The target is the small ribosomal subunit protein bS20 from Alphaproteobacteria.

Target sequence: MANHSATEKSIRKTATRTQHRRSLMSAVKTSVRQFQESLASGNKEKLEKTHKNMQSQLMKAAKKNLMHKNTVSRKIARLTKKLKSSV

Starting binder: MSVREEILAELREELSEDAAEEMLLATVSLVMISEDYNDGKSLFRAMGGDSPLDRRLFMKYWDRLIDAYIDGED

All the structures and outcomes here are computed predictions, and real binding may behave differently.

## Mutant 1: positions 43 and 63

We begin with L43→F/D63→R in the binder, and the modelled interaction gets much weaker than in the starting design, our reference until something beats it. Binder D63 hydrogen-bonds to target H68 and T71, while binder L43 only grazes target S10. The mutant has no reliable placement. A long, positive arginine probably cannot replace that compact hydrogen-bond acceptor, though the phenylalanine may also contribute.

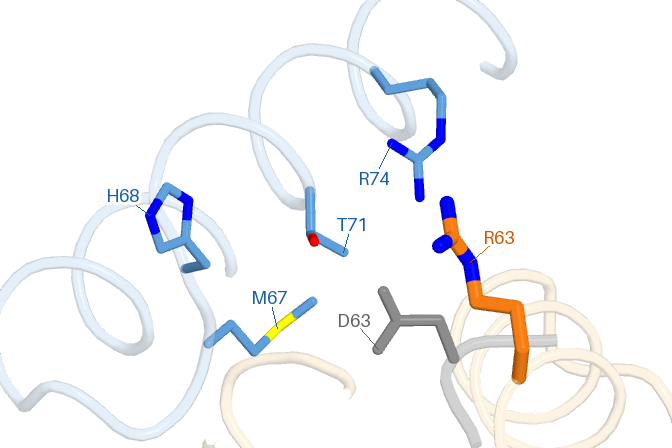
D63→R beside target M67, H68, T71 and R74, with the old side chain gray, the new one orange and target residues blue. Dashes in these pictures mark polar contacts in a single prediction; only those that persist from model to model count as bonds in the text.

## Mutant 2: positions 36, 37 and 69

With D36→N/Y37→G/Y69→A, the modelled interaction weakens sharply. In the reference, binder D36 rests against target N65, binder Y37 covers target N65, M67 and H68, and binder Y69 meets target M25 and K29. Removing both rings strips packing surface from two patches, which may explain why no convincing complex emerges.

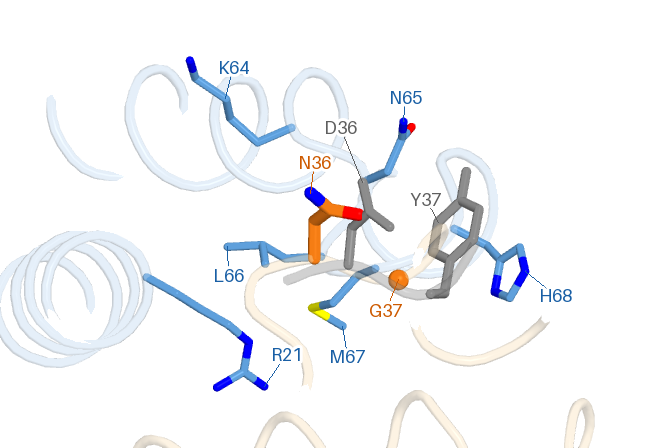
Y37→G and D36→N, overlaid on the reference pose, near target R21 and K64 through H68.

## Mutant 3: positions 33 and 36

I33→P/D36→Q makes the modelled interaction far weaker and leaves the binder's position uncertain. The original isoleucine, in the binder's second helix, leans on target I11, and the loop aspartate on target N65. Proline lacks a backbone amide hydrogen and could distort that helix, but we cannot separate its effect from the glutamine's.

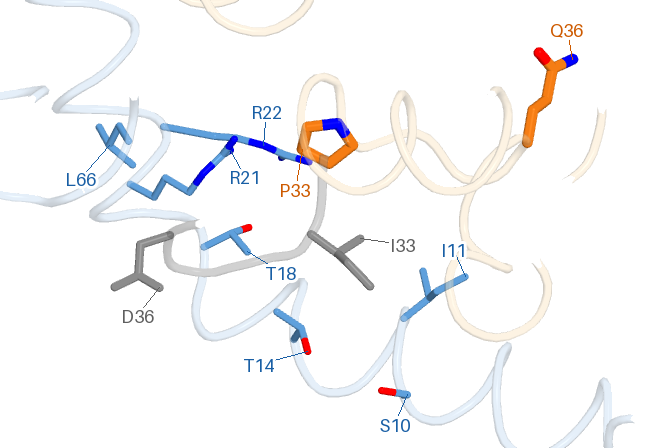
I33→P and D36→Q on the reference pose, with target I11, T14, T18 and R21.

## Mutant 4: positions 37, 62 and 63

Next is Y37→W/W62→L/D63→E, whose modelled interaction is much weaker, with no dependable pose. All three original residues grip the target loop from N65 to H68. Leucine cannot supply the side-chain hydrogen bond that binder W62 gives to the backbone of target L66, and glutamate may overshoot target H68 and T71. The individual effects remain unresolved.

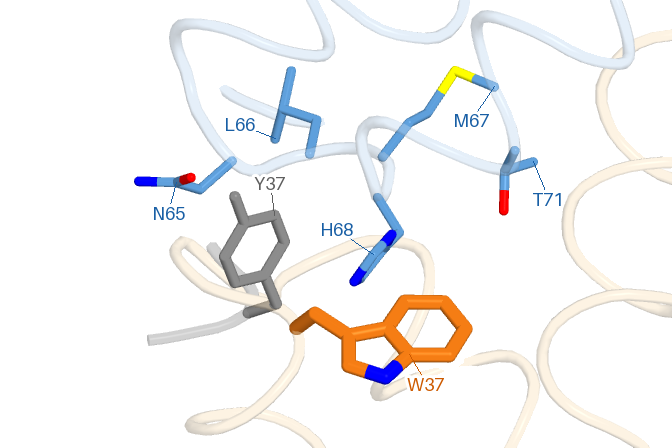
Y37→W alongside target N65 through H68 and T71.

## Mutant 5: positions 36 and 67

D36→M/D67→Y greatly weakens the modelled interaction. Binder D36 touches target N65, and binder D67, on the fourth helix, forms salt bridges with target K75 and R78. With both acids gone, the prediction cannot settle on a complex. Losing the charge that pairs with those two basic residues is a plausible cause.

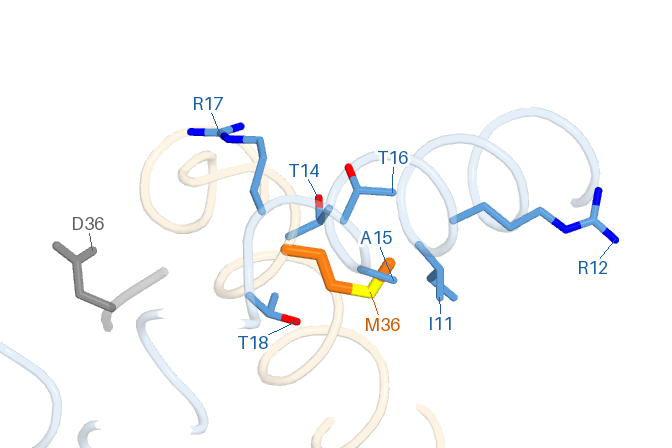
D36→M superimposed on the reference pose, with target I11 through T18.

## Mutant 6: positions 26, 36 and 37

For A26→E/D36→S/Y37→V, the modelled interaction is again far weaker, and the docking is unclear. Binder A26 has no consistent target partner, whereas the other two positions meet target N65. Valine is short and branched, so it probably cannot span target N65, M67 and H68 as the tyrosine does.

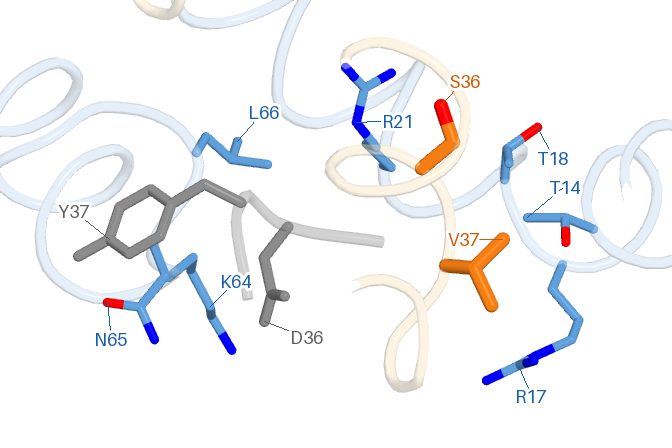
Y37→V and D36→S in the reference pose, near target R17, R21, N65 and L66.

## Mutant 7: positions 33, 37 and 46

I33→V/Y37→P/A46→M gives a much weaker modelled interaction, without a trustworthy pose. Valine shortens a side chain that reaches target I11, and binder A46 has no steady contact to lose. Proline is the likeliest problem: binder Y37 pairs backbone to backbone with target N65, and proline both constrains that backbone and removes the aromatic ring.

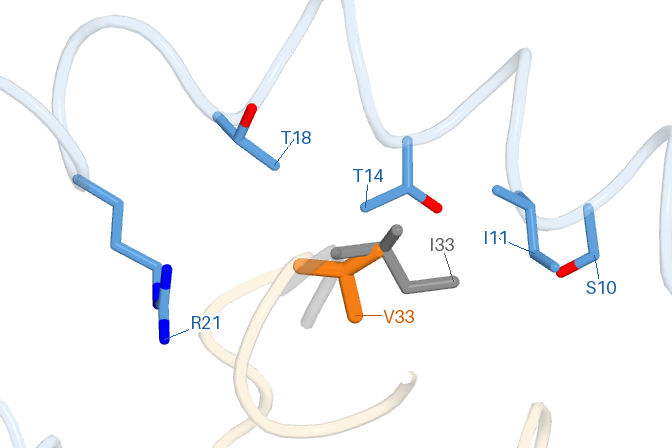
I33→V laid over the reference pose, beside target S10, I11 and T14.

## Mutant 8: positions 39 and 59

With D39→E/M59→T, the modelled interaction gets stronger. Binder D39, in the third helix, has no stable target contact, but glutamate, one carbon longer, forms a salt bridge with target R17. Binder position 59 just brushes target H68 both before and after. The extra reach is an appealing explanation, although neither mutation is tested alone. Both carry forward into the new reference.

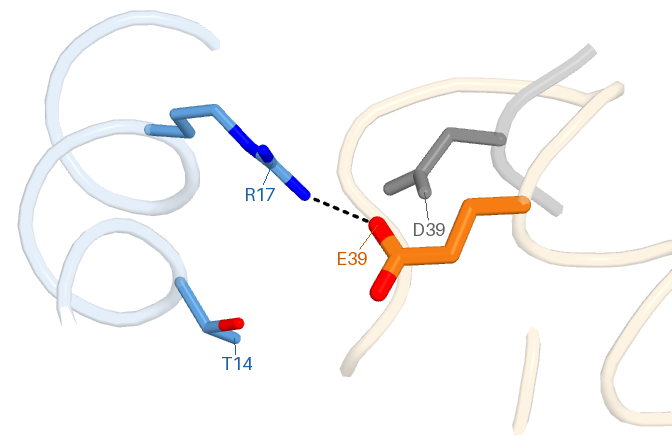
D39→E with target T14 and R17.

## Mutant 9: positions 35, 66 and 69

E35→R/I66→P/Y69→L leaves the modelled interaction far weaker than in that new reference. Binder E35 pairs with target R17, while binder I66 and Y69 both lie against target M25. Arginine could repel the target's arginine, and proline could disrupt the binder's fourth helix. Either might account for the lack of a credible complex.

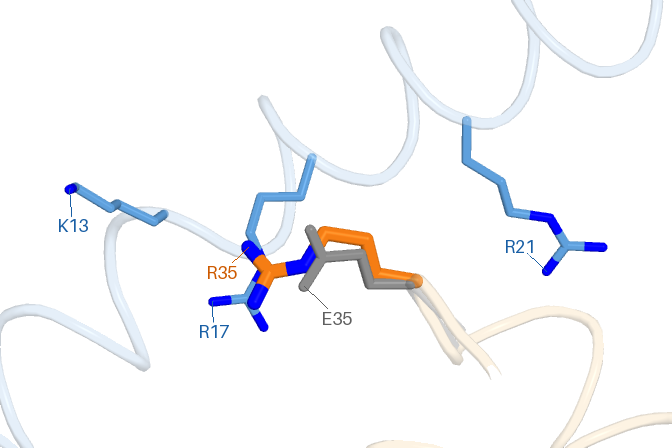
E35→R placed on the reference pose, among target K13, R17 and R21.

## Mutant 10: positions 32, 35 and 69

Under M32→L/E35→N/Y69→F, the modelled interaction becomes much weaker, and no clear pose remains. Binder M32 only skims target T18 and R21. Asparagine removes the charge facing target R17, and phenylalanine keeps the ring that meets target M25 and K29. These are fairly mild substitutions, and the contacts do not readily explain so large a loss.

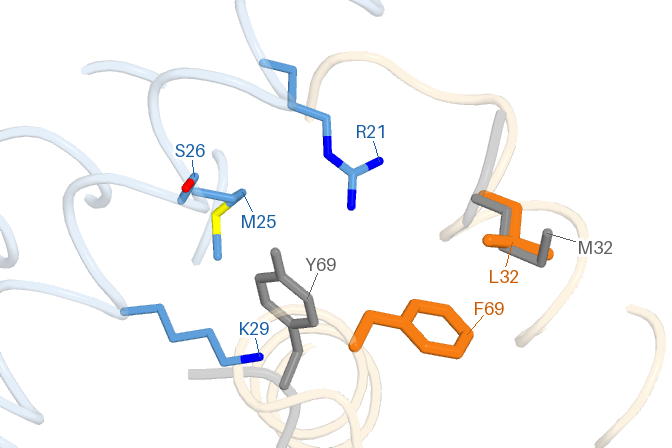
M32→L and Y69→F overlaid on the reference pose, with target R21, M25, S26 and K29.

## Mutant 11: positions 35, 37 and 69

Now take E35→K/Y37→F/Y69→R: the modelled interaction weakens greatly. The binder gains positive charges at positions facing target R17 and K29, so repulsion may be why it cannot be placed reliably. Phenylalanine also drops the tyrosine hydroxyl near target N65, though the cost of that is unknown.

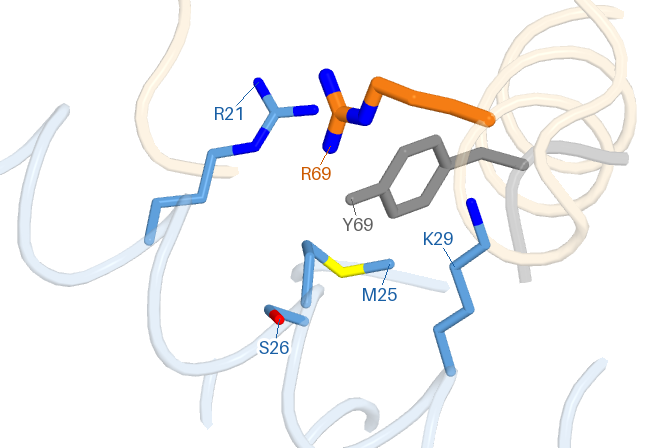
Y69→R on the reference pose, near target R21, M25, S26 and K29.

## Mutant 12: positions 37 and 67

Y37→H/D67→L also yields a far weaker modelled interaction and an uncertain complex. Histidine offers a smaller, more polar ring to target N65, M67 and H68, and leucine cannot form salt bridges with target K75 and R78. As in mutant 5, the acid at binder position 67 seems valuable, but it never changes alone.

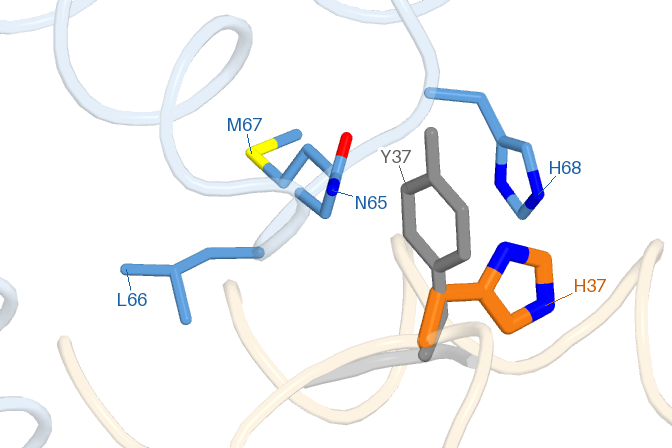
Y37→H superimposed on the reference pose, against target N65 through H68.

## Mutant 13: positions 35 and 71

The pair E35→K/D71→N makes the modelled interaction much weaker, with no settled pose. Binder E35 and D71 form salt bridges with target R17 and K75, respectively. Reversing one charge and neutralizing the other probably makes the binder a poorer match for this strongly basic surface.

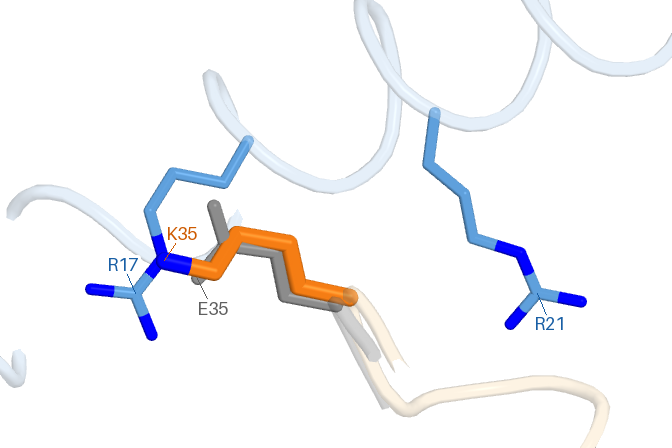
E35→K in the reference pose, beside target R17 and R21.

## Mutant 14: positions 34 and 69

With S34→T/Y69→M, the modelled interaction weakens sharply, and the binder shifts position. Binder S34 has a backbone hydrogen bond to target R21, whereas the threonine merely grazes target M25. The methionine keeps none of the tyrosine's packing with target M25 and K29. Losses spread to binder E35, D36 and I70, which let go of target R17, N65 and M25, respectively. We cannot tell which mutation drives the shift.

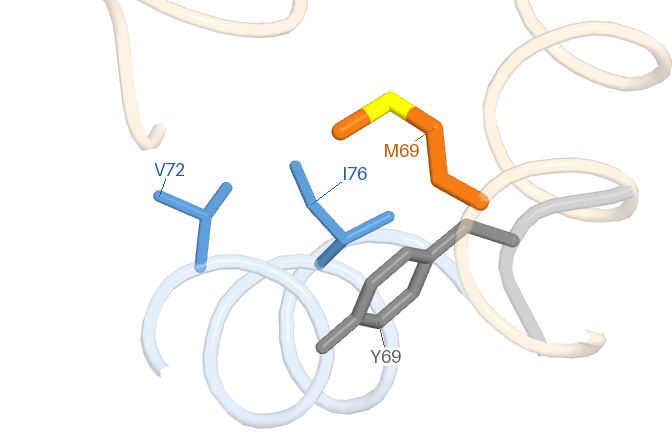
Y69→M with target V72 and I76, the old binder laid onto the new pose.

## Mutant 15: positions 35, 38 and 39

E35→S/N38→I/E39→K produces a far weaker modelled interaction. Binder N38 only lightly touches target N65, but both glutamates form salt bridges with target R17. The mutant removes both acids and puts a positive charge in place of one, a likely reason that it finds no convincing fit.

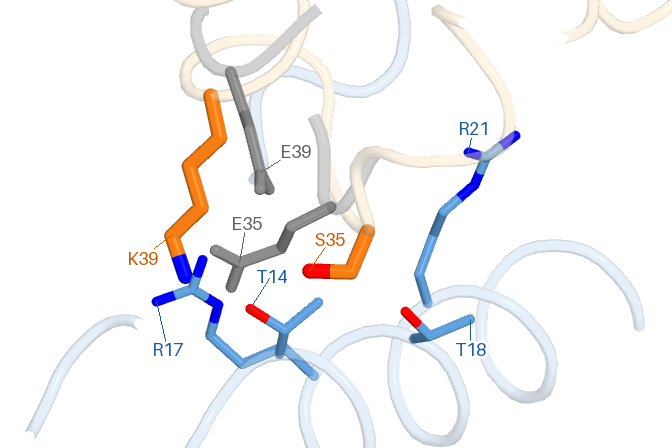
E35→S and E39→K laid over the reference pose, with target T14, R17, T18 and R21.

## Mutant 16: positions 35, 37 and 69

With E35→L/Y37→W/Y69→I, the modelled interaction grows stronger. Binder L35 gives up the salt bridge to target R17, nestles against target R21, R22, M25 and L66, and makes a backbone hydrogen bond to that R21. Arginine has a hydrocarbon stem, so even a basic patch can accommodate leucine. Binder W37 loses one hydrogen bond to target N65 but retains the backbone pairing and the packing with target N65, M67 and H68. Binder I69 keeps target M25 and releases K29.

Elsewhere, binder D36 moves its packing from target N65 to R21, and binder T59 and D63 gain packing with target H68 and M67, respectively. Binder V31 loses its hydrogen bond to target R21, and binder I70 its contact with target M25. The broader packing around the leucine may outweigh these losses, but credit belongs to the trio, which carries forward into the reference.

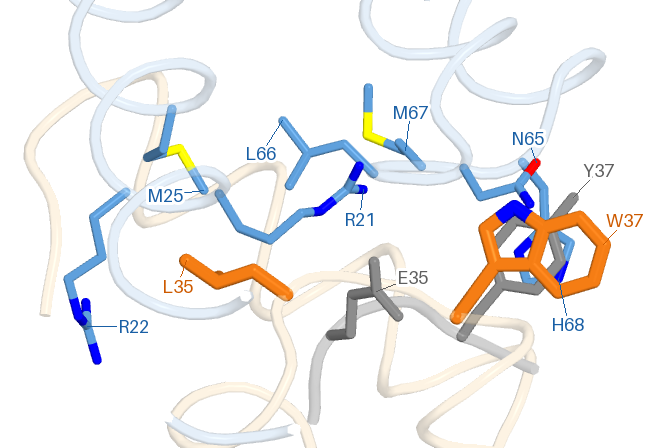
Y37→W and E35→L with target R21, R22, M25 and N65 through H68.

## Mutant 17: positions 32, 36 and 66

M32→I/D36→E/I66→L makes the modelled interaction much weaker, leaving no reliable pose. In the current reference, binder M32 brushes target T18 and R22, binder D36 forms a salt bridge with target R17, and binder I66 fits against target M25, L66 and M67. Each mutation preserves chemical character, which suggests that length or branching matters at one or more of these sites.

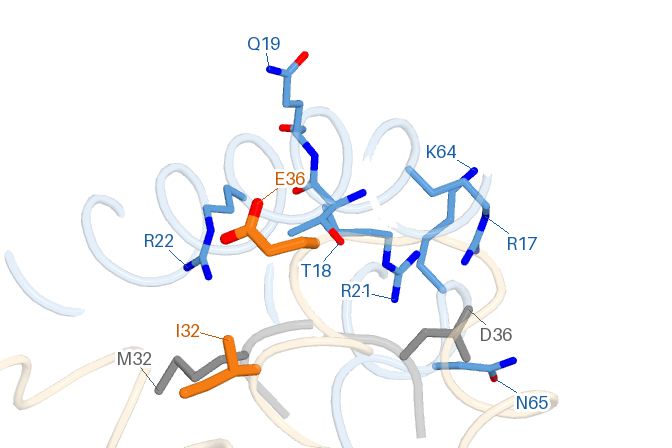
D36→E and M32→I on the reference pose, near target R17, T18, R21, R22 and N65.

## What this target wants

The best design is mutant 16, carrying E35→L/Y37→W/D39→E/M59→T/Y69→I. Its modelled interaction is far stronger than the starting binder's.

Final binder: MSVREEILAELREELSEDAAEEMLLATVSLVMISLDWNEGKSLFRAMGGDSPLDRRLFTKYWDRLIDAIIDGED

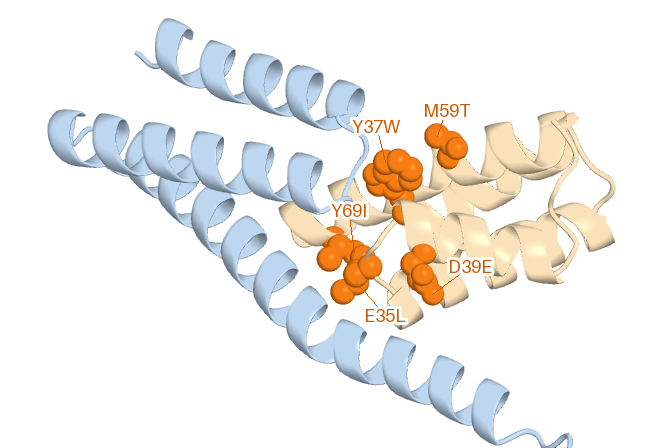
The final complex, with the target pale blue, the binder pale orange and side chains that differ from the start as orange spheres.

The predictions favor a hydrophobic center flanked by acids. In the binder, L35, I66 and I69 gather around target M25, while I70 meets target V28 and V32. The target loop from N65 to H68 is held by a large aromatic residue at binder position 37, a hydrogen-bond donor at W62 and a short acceptor at D63, with T59 packing alongside.

On the flanks, binder D67 and D71 pair with target K75, the former also reaching target R78, and binder D36 pairs with target R17. Binder E39 is retained, although its salt bridge is not among the final contacts.

The predictions disfavor positive charges facing this basic target, prolines in the contacting helices, and small side chains at binder position 37. They do allow trading a salt bridge for broad packing, as at binder position 35. Because every mutant combines several mutations, these preferences remain inferences about predicted binding.